How can an antibody cover a surface that is both oily and charged? This site on a TIGR03667 family, PPOX class F420-dependent oxidoreductase from Catenulisporales mixes aromatic rings with acidic, basic and backbone polar groups, which give up water when buried and generally need new partners.

Target sequence: MSDSSHVLPDPTTDFGAATRRRLREEEIIWLVTVNSAGVPQPNPVWFLWEPDENDEWGDGSFLIFHKDNAARLRSMRERPTVALHFDGGVHDLEVMVFTGDVEFLAADHPGAGDVPDFEAKYRARAEKYFKTTVGEAMAPYSVATRIRPAKARGF

Starting antibody Fv: VH: EVQLVESGGGLVRPGRSLRLSCTVSGFIISIFVMSWVRQAPGKGLEWISFIAKSFYLGTKEYAASVKGRFTISRDDSKNIAYLQMNSLKTEDTAVYYCTRGVPDPNHDSINTAMEVWGQGTTVTVSS VL: DIQMTQSPSSLSASVGDRVTITCRTSQDINNFLAWYQQKPGKAPKLLIFDASHLKTGVPSRFSGSGSGTVFTLTISSLQPEDFAAYYCQQYYDSRLTFGQGTRLEIK

This is the structural model for those sequences.
């Protein structure tokens, strides 16, 4: 039974199934933050979708790593509401936008190369484009964040 | 294997032009910052120019000492970076190194540290 | 342009010594700082970037620290192969700059 408190669209619909597939399979999502001048700042980032344990609807959160000198850190600390979206798909006509607040994780959180599912997801991309491991490519990305979507929309 | 090989150095007279090439292999040039750094005989390192990765639209920057005389560029299809050096002066005499930046998968910075260096090519400007 | 001042300009030390090289900047550069090693007749080699991140393959006796305007490179137990010039470099500004260099000689 659908519950209006769920964030992701109904998994029995084409859009809901596509949303879950893209969260699992897509390697790049656009993170949009707002700087101190009120200007939106979109960046394409690596991410891991982490479904909540025992959530049959498949709601969850994004795990995203940042450099400790990234300008967007201050933006996210001061204005933690962000948007996330995929590229638009011509074949699928899929537009997927999420809004949620950033949570900064503990300073001793494992790095990207030490999170097994993150390492597995990006191993091939790190080798193909950077000729290195996930751990080496993401070594300076020491700031771990979680973004739990509060809203999702698209078609 | 990742490699950078500079070429095009030589002896030229003041006021002339020279084009340096940096041939790269083992990576896609457009997803890294590429830079030129020079070192005059017996002197320290001097940054000359960078060309940003395509995410930053290949934005170019130059040291004040060469701005207006030198032009950095790249040819993504050939995996080559270039440094066009016009109006050469004796103080441009140096070994010129091509460099590739550290990986930046999430596009956090337009600039990066210089991770991979070529062996350098020597430019001598004298009468 | 951001001025980068290294100290000392040169030093001699014995194998096993702890060596510290300092880089001071004319303005706050956060941690956008790298350290390079250059041996005679060779291209520079990246040791540390973002002030404290050791590049893979660099021996763990090298470490970097600092933020803002003062940065240090430390060699915890000097080895004979560490004879070289060392340069700091900022990449905070649109125009990058190097320090003047530090020559390290082994006694």
């Amino acid at each position: 039974m659908s519950d209006s408190s769920h964030v992701l669209p109904d998994p029995t619909t084409d859009f809901g199934a596509a949303t879950r597939r893209r969260l699992r399979e897509e390697e790049i999502i656009w993170l949009v933050t707002v700087n101190s001048a009120g200007v939106p700042q979109p960046n394409p980032v690596w991410f891991l979708w982490e479904p909540d344990e025992n959530d049959e609807w498949g709601d969850g959160s994004f795990l995203i790593f940042h450099k400790d000198n990234a300008a967007r850190l201050r933006s996210m600390r001061e204005r933690p509401t962000v948007a996330l979206h995929f590229d638009g798909g011509v074949h699928d006509l899929e537009v997927m936008v999420f809004t949620g607040d950033v949570e900064f994780l503990a300073a001793d959180h494992p790095g990207a190369g030490d999170v097994p599912d993150f390492e597995a997801k990006y191993r091939a991309r790190a080798e193909k484009y950077f000729k290195t491991t996930v751990g080496e490519a993401m070594a300076p990305y020491s700031v771990a964040t979680r973004i739990r979507p509060a809203k999702a929309r698209g078609f | 294997e990742v490699q950078l090989v500079e070429s095009g150095g030589g002896l030229v007279r003041p006021g002339r032009s020279l084009r340096l090439s940096c041939t790269v292999s083992g990576f896609i040039i457009s997803i890294f910052v590429m830079s030129w750094v020079r070192q005059a005989p017996g002197k320290g390192l001097e940054w000359i120019s960078f060309i940003a990765k395509s995410f930053y639209l290949g934005t170019k920057e130059y040291a004040a000492s060469v701005k207006g005389r030198f032009t950095i560029s790249r040819d993504d299809s050939k995996n080559i970076a270039y440094l066009q050096m016009n109006s050469l002066k004796t103080e441009d005499t140096a070994v010129y190194y091509c460099t590739r930046g550290v990986p930046d998968p999430n596009h956090d910075s337009i600039n990066t540290a210089m991770e991979v260096w070529g062996q350098g090519t020597t430019v001598t400007v004298s009468s | 342009d951001i001025q980068m001042t290294q100290s000392p300009s040169s030093l001699s030390a014995s194998v096993g010594d702890r060596v510290t090289i300092t880089c001071r900047t004319s303005q706050d550069i956060n941690n956008f700082l790298a350290w390079y090693q250059q041996k005679p007749g060779k291209a520079p080699k990246l040791l540390i970037f973002d002030a404290s991140h050791l590049k893979t393959g660099v021996p763990s006796r090298f470490s970097g620290s600092g933020s803002g305007t003062v940065f240090t490179l430390t060699i915890s137990s000097l080895q004979p192969e560490d004879f070289a010039a060392y340069y700091c470099q900022q990449y905070y500004d649109s125009r990058l700059t190097f320090g003047q260099g530090t020559r390290l000689e082994i006694k």

HC and LC mark the antibody's heavy and light chains, and unmarked residues are the target's. Numbering is sequential along each chain. Every structure and effect on binding here is predicted rather than measured. The starting design is the initial running best.

## Candidate 1

What does HC N106K do in CDR-H3? It ranks far lower, with no reliable bound structure. HC Asn106 lies against Val45 and Tyr141 and hydrogen-bonds to the backbones of Trp46 and Phe65. A long, charged lysine probably cannot fit where this compact amide does.

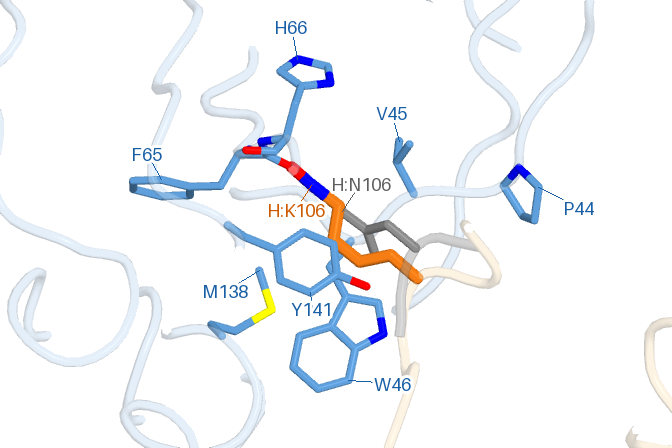
HC N106K near Val45, Trp46, Phe65 and Tyr141, with the old side chain gray, the new one orange and the target blue. Each close-up shows one of several predicted models, with close polar atoms joined by dashes; a bond that most other predictions lack is treated as absent in the text.

## Candidate 2

How does HC D108K fare in the same loop? The candidate ranks far below the running best and cannot be docked convincingly. HC Asp108 forms a salt bridge with Arg72 and hydrogen-bonds to the Lys67 backbone. Reversing its charge likely turns attraction into repulsion.

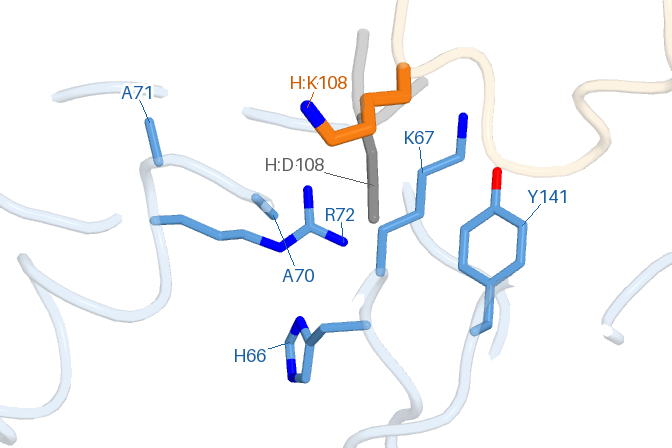
HC D108K near Lys67, Arg72 and Tyr141.

## Candidate 3

And HC D104W, also in CDR-H3? This ranks far lower too, leaving the binding geometry uncertain. HC Asp104 pairs with Lys67 and hydrogen-bonds to Tyr141. Tryptophan removes the charge and adds bulk, either of which could be responsible.

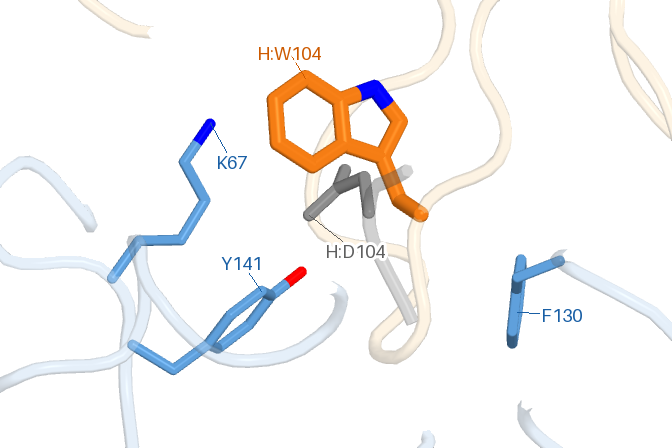
HC D104W near Lys67, Phe130 and Tyr141.

## Candidate 4

What follows from LC N31R in CDR-L1? It ranks lower. LC Asn31 hydrogen-bonds to Asp68 and Asn69, whereas arginine keeps only a salt bridge to Asp68. An exposed ion pair may not repay the loss of the amide's close fit.

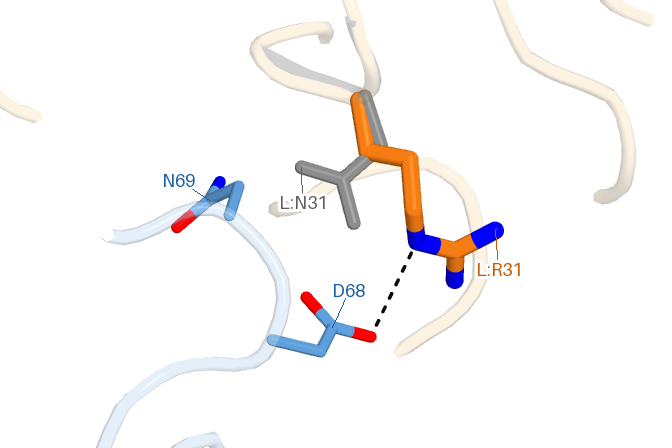
LC N31R beside Asp68 and Asn69.

## Candidate 5

Where does HC F32L/F55L/N106K land? It ranks far lower, without a dependable model of the complex. HC Phe32 in CDR-H1 normally meets Phe130, and HC Phe55 in CDR-H2 meets Trp30 and Pro44. Since HC N106K causes such a fall alone, little can be learned about the leucines.

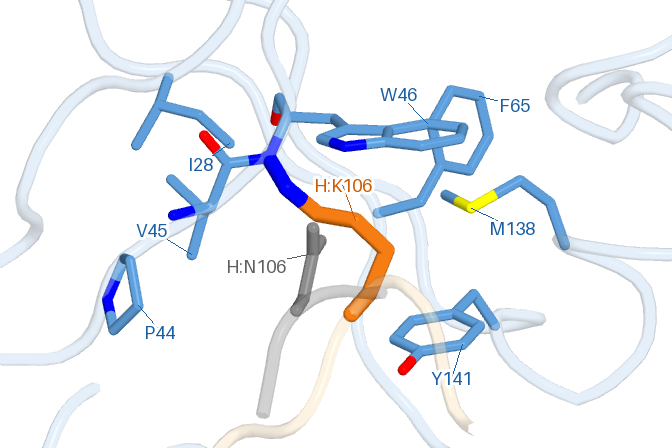
HC N106K near Val45, Trp46 and Tyr141.

## Candidate 6

What about HC G26R/F32V in CDR-H1? The pair ranks lower. HC Arg26 only grazes Lys131, as glycine does. HC Val32 loses the contact with Phe130, although HC Phe27 now reaches that ring. Lost aromatic packing is a plausible cause, but the mutations are not separated.

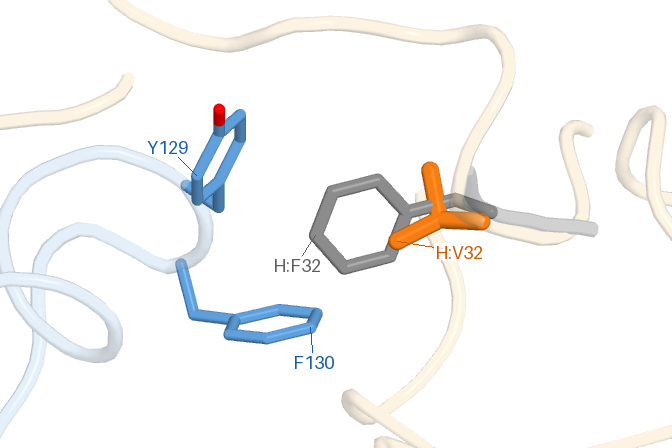
HC F32V near Tyr129 and Phe130.

## Candidate 7

How do two tyrosines, HC D108Y/LC F32Y, compare? They rank far lower, and no trustworthy arrangement emerges. LC Phe32, in CDR-L1, ordinarily rests on Asn69. Suspicion falls mainly on HC Tyr108, which, like the earlier lysine, removes the acid that pairs with Arg72.

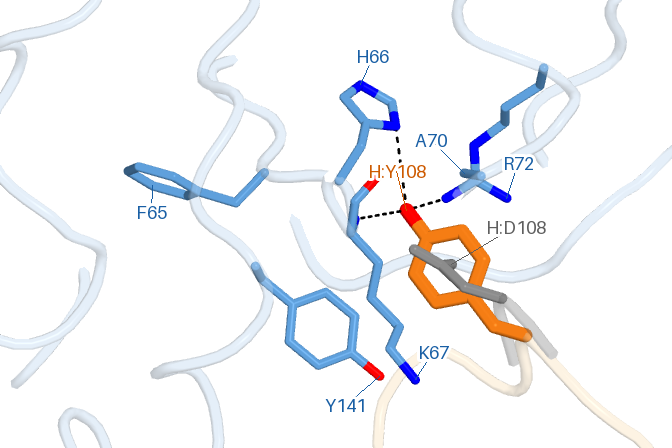
HC D108Y near Lys67, Arg72 and Tyr141.

## Candidate 8

What happens with HC F32Y/N106L? The candidate ranks lower. HC Tyr32 trades packing on Phe130 for a hydrogen bond to the Tyr129 backbone. HC Leu106 fits against Val45, Trp46 and Tyr141 but cannot make the amide's hydrogen bonds, and HC Pro105 loses Ala137 and Met138. Either mutation could carry the cost.

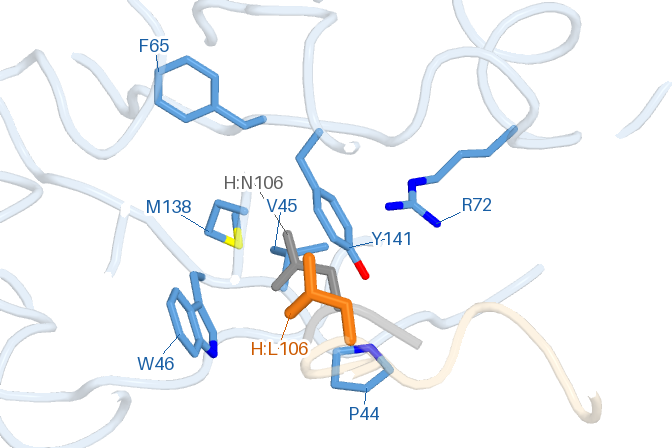
HC N106L near Val45, Trp46, Phe65 and Tyr141.

## Candidate 9

Does HC I28V in CDR-H1 matter? It ranks about level with the running best and is not kept. The shorter side chain only brushes Tyr129, where isoleucine packs, while HC Pro103 gains Ala137. Close packing here seems dispensable.

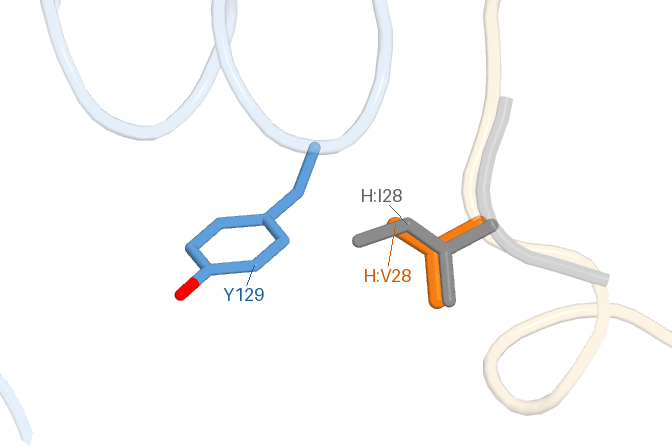
HC I28V beside Tyr129.

## Candidate 10

What comes of HC I31M/LC F32Q? It ranks higher and becomes the running best. In CDR-H1, HC Met31 keeps isoleucine's contact with Tyr129 but not Phe130, and LC Gln32 largely lets go of Asn69. LC Asn31 loses its hydrogen bonds, while the LC Asn30 backbone gains one to Asn69. HC Asp108 switches its hydrogen bond from Lys67 to Tyr141, and HC Pro103 reaches Ala137. The interface may settle more comfortably, but neither mutation can be credited alone.

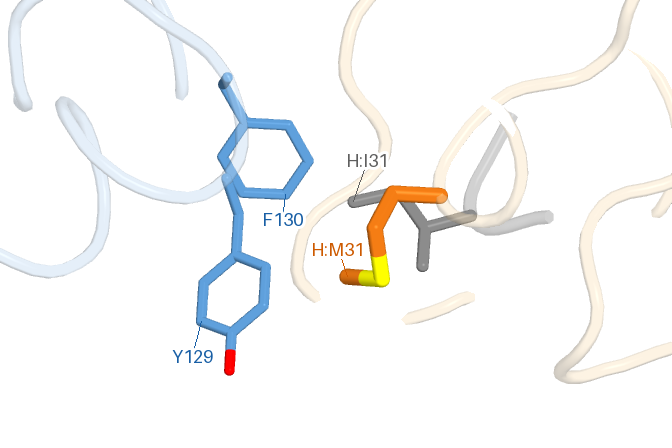
HC I31M near Tyr129 and Phe130.

## Candidate 11

What is the effect of HC G26P? The candidate ranks higher, so proline is carried forward. It packs against Lys131, which glycine hardly reaches. The ring offers a nonpolar surface for lysine's hydrocarbon stem and may also stiffen CDR-H1.

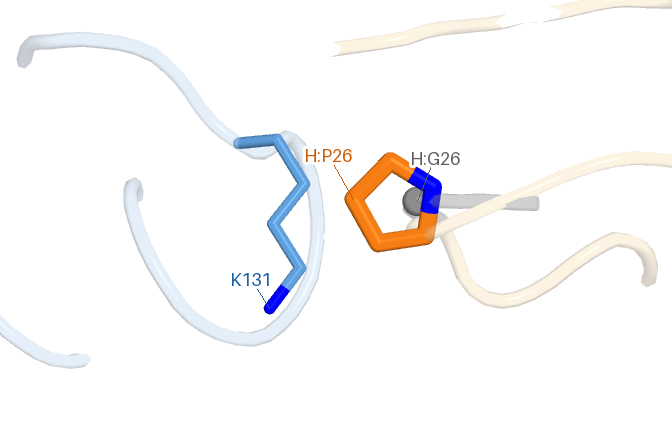
HC G26P beside Lys131.

## Candidate 12

How does HC F55L/N106A perform? It ranks far lower. HC Leu55 retreats from Pro44. HC Ala106 keeps its contacts with Tyr141 but loses Val45 and the hydrogen bond to the Trp46 backbone. New CDR-H1 contacts with Lys128, Tyr129 and Lys131 do not compensate. Both side chains shrink, and either could leave a costly gap.

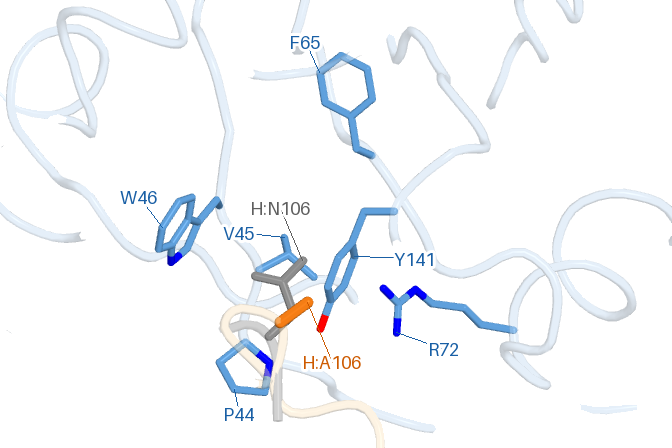
HC N106A near Val45, Trp46 and Tyr141.

## Candidate 13

What of HC K53S/HC V102L/LC L96P, in CDR-H2, CDR-H3 and CDR-L3? The trio ranks higher and is adopted as the running best. None of these positions steadily touches the target, before or after. Elsewhere, HC Ser109 gains a hydrogen bond to Lys67, HC Asp108 loses its bond to Tyr141, and LC His53 leaves Pro140. The contacts do not clearly explain the gain, which may reflect altered loop shape.

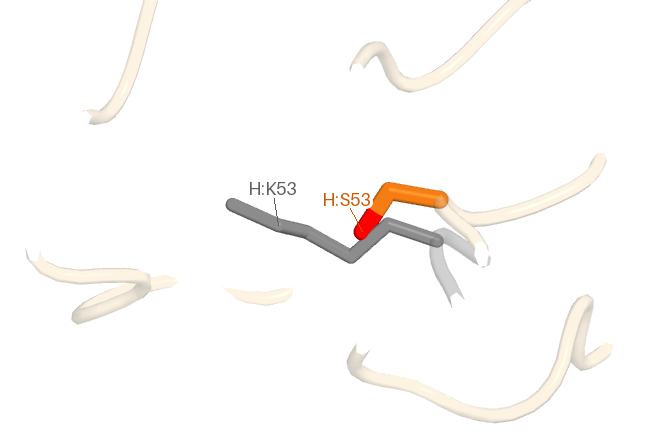
HC K53S, with no target residue close enough to draw.

## Candidate 14

Where does HC P105L/LC H53L stand? It ranks far lower. HC Leu105 touches the same residues as proline: Trp46, Phe130, Ala137, Met138 and Tyr141. Yet neighboring HC Asn106 loses its hydrogen bonds to Trp46 and Tyr141, suggesting that proline helps shape CDR-H3. In CDR-L2, LC Leu53 exchanges a hydrogen bond to Asp68 for packing on Pro140, which may also contribute.

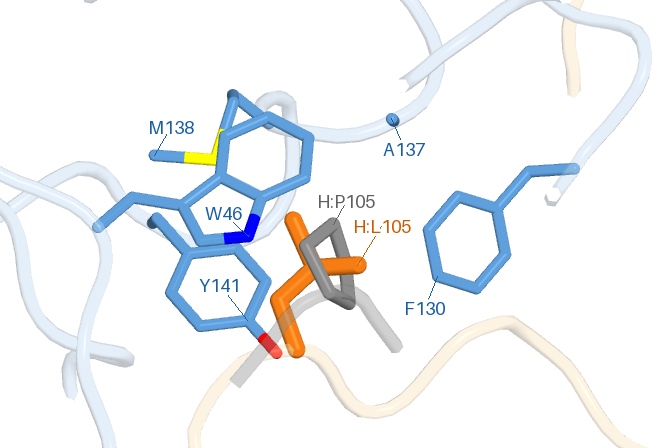
HC P105L among Trp46, Phe130, Ala137, Met138 and Tyr141.

## Candidate 15

How does HC P26V/LC F49I turn out? It ranks lower. HC Val26 still packs on Lys131, but in the framework LC Ile49 loses phenylalanine's hold on Ala139 and Pro140. The HC Ser109 bond to Lys67 also disappears. The missing aromatic ring, the loss of proline's rigidity, or both may be responsible.

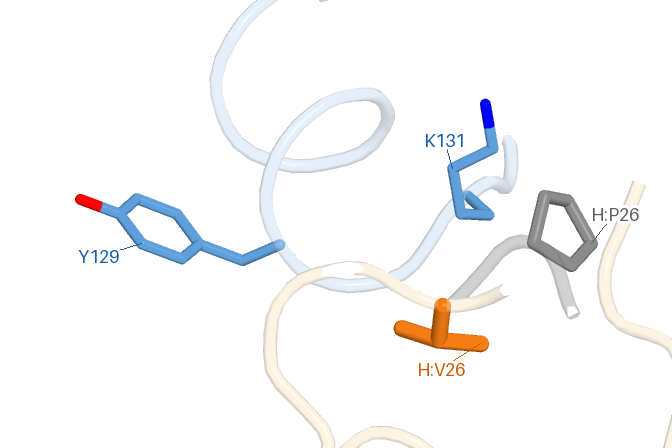
HC P26V near Tyr129 and Lys131.

## What the target wants

The best design is candidate 13, which carries HC G26P/I31M/K53S/V102L and LC F32Q/L96P. It ranks far higher than the start, and its interface is predicted with confidence.

Final design: VH: EVQLVESGGGLVRPGRSLRLSCTVSPFIISMFVMSWVRQAPGKGLEWISFIASSFYLGTKEYAASVKGRFTISRDDSKNIAYLQMNSLKTEDTAVYYCTRGLPDPNHDSINTAMEVWGQGTTVTVSS VL: DIQMTQSPSSLSASVGDRVTITCRTSQDINNQLAWYQQKPGKAPKLLIFDASHLKTGVPSRFSGSGSGTVFTLTISSLQPEDFAAYYCQQYYDSRPTFGQGTRLEIK

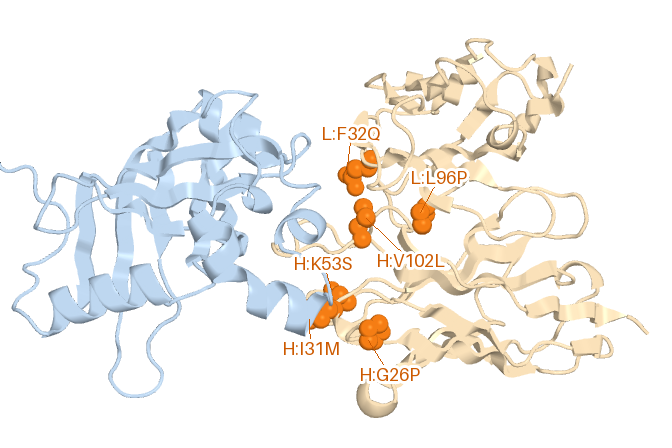
The final complex, with the target pale blue, the antibody pale orange and side chains that differ from the start as orange spheres.

The predictions favor an interface centered on CDR-H3: acids at HC 104 and 108 for Lys67 and Arg72, proline at HC 105 among the nonpolar side chains, and a small amide at HC 106 to bond with the Trp46 backbone.

Around this core, they favor proline at HC 26 against Lys131. On evidence from combined mutations only, they also favor methionine at HC 31 by Tyr129 and phenylalanines at HC 32, HC 55 and LC 49, facing Phe130, Pro44 and Pro140 respectively. HC 28 tolerates a smaller side chain.

The changes to avoid are positive charge or bulky rings in place of the CDR-H3 acids, lysine at HC 106, and probably nonpolar substitutes for that amide. A new salt bridge or extra packing does not by itself raise predicted affinity when existing hydrogen bonds are lost.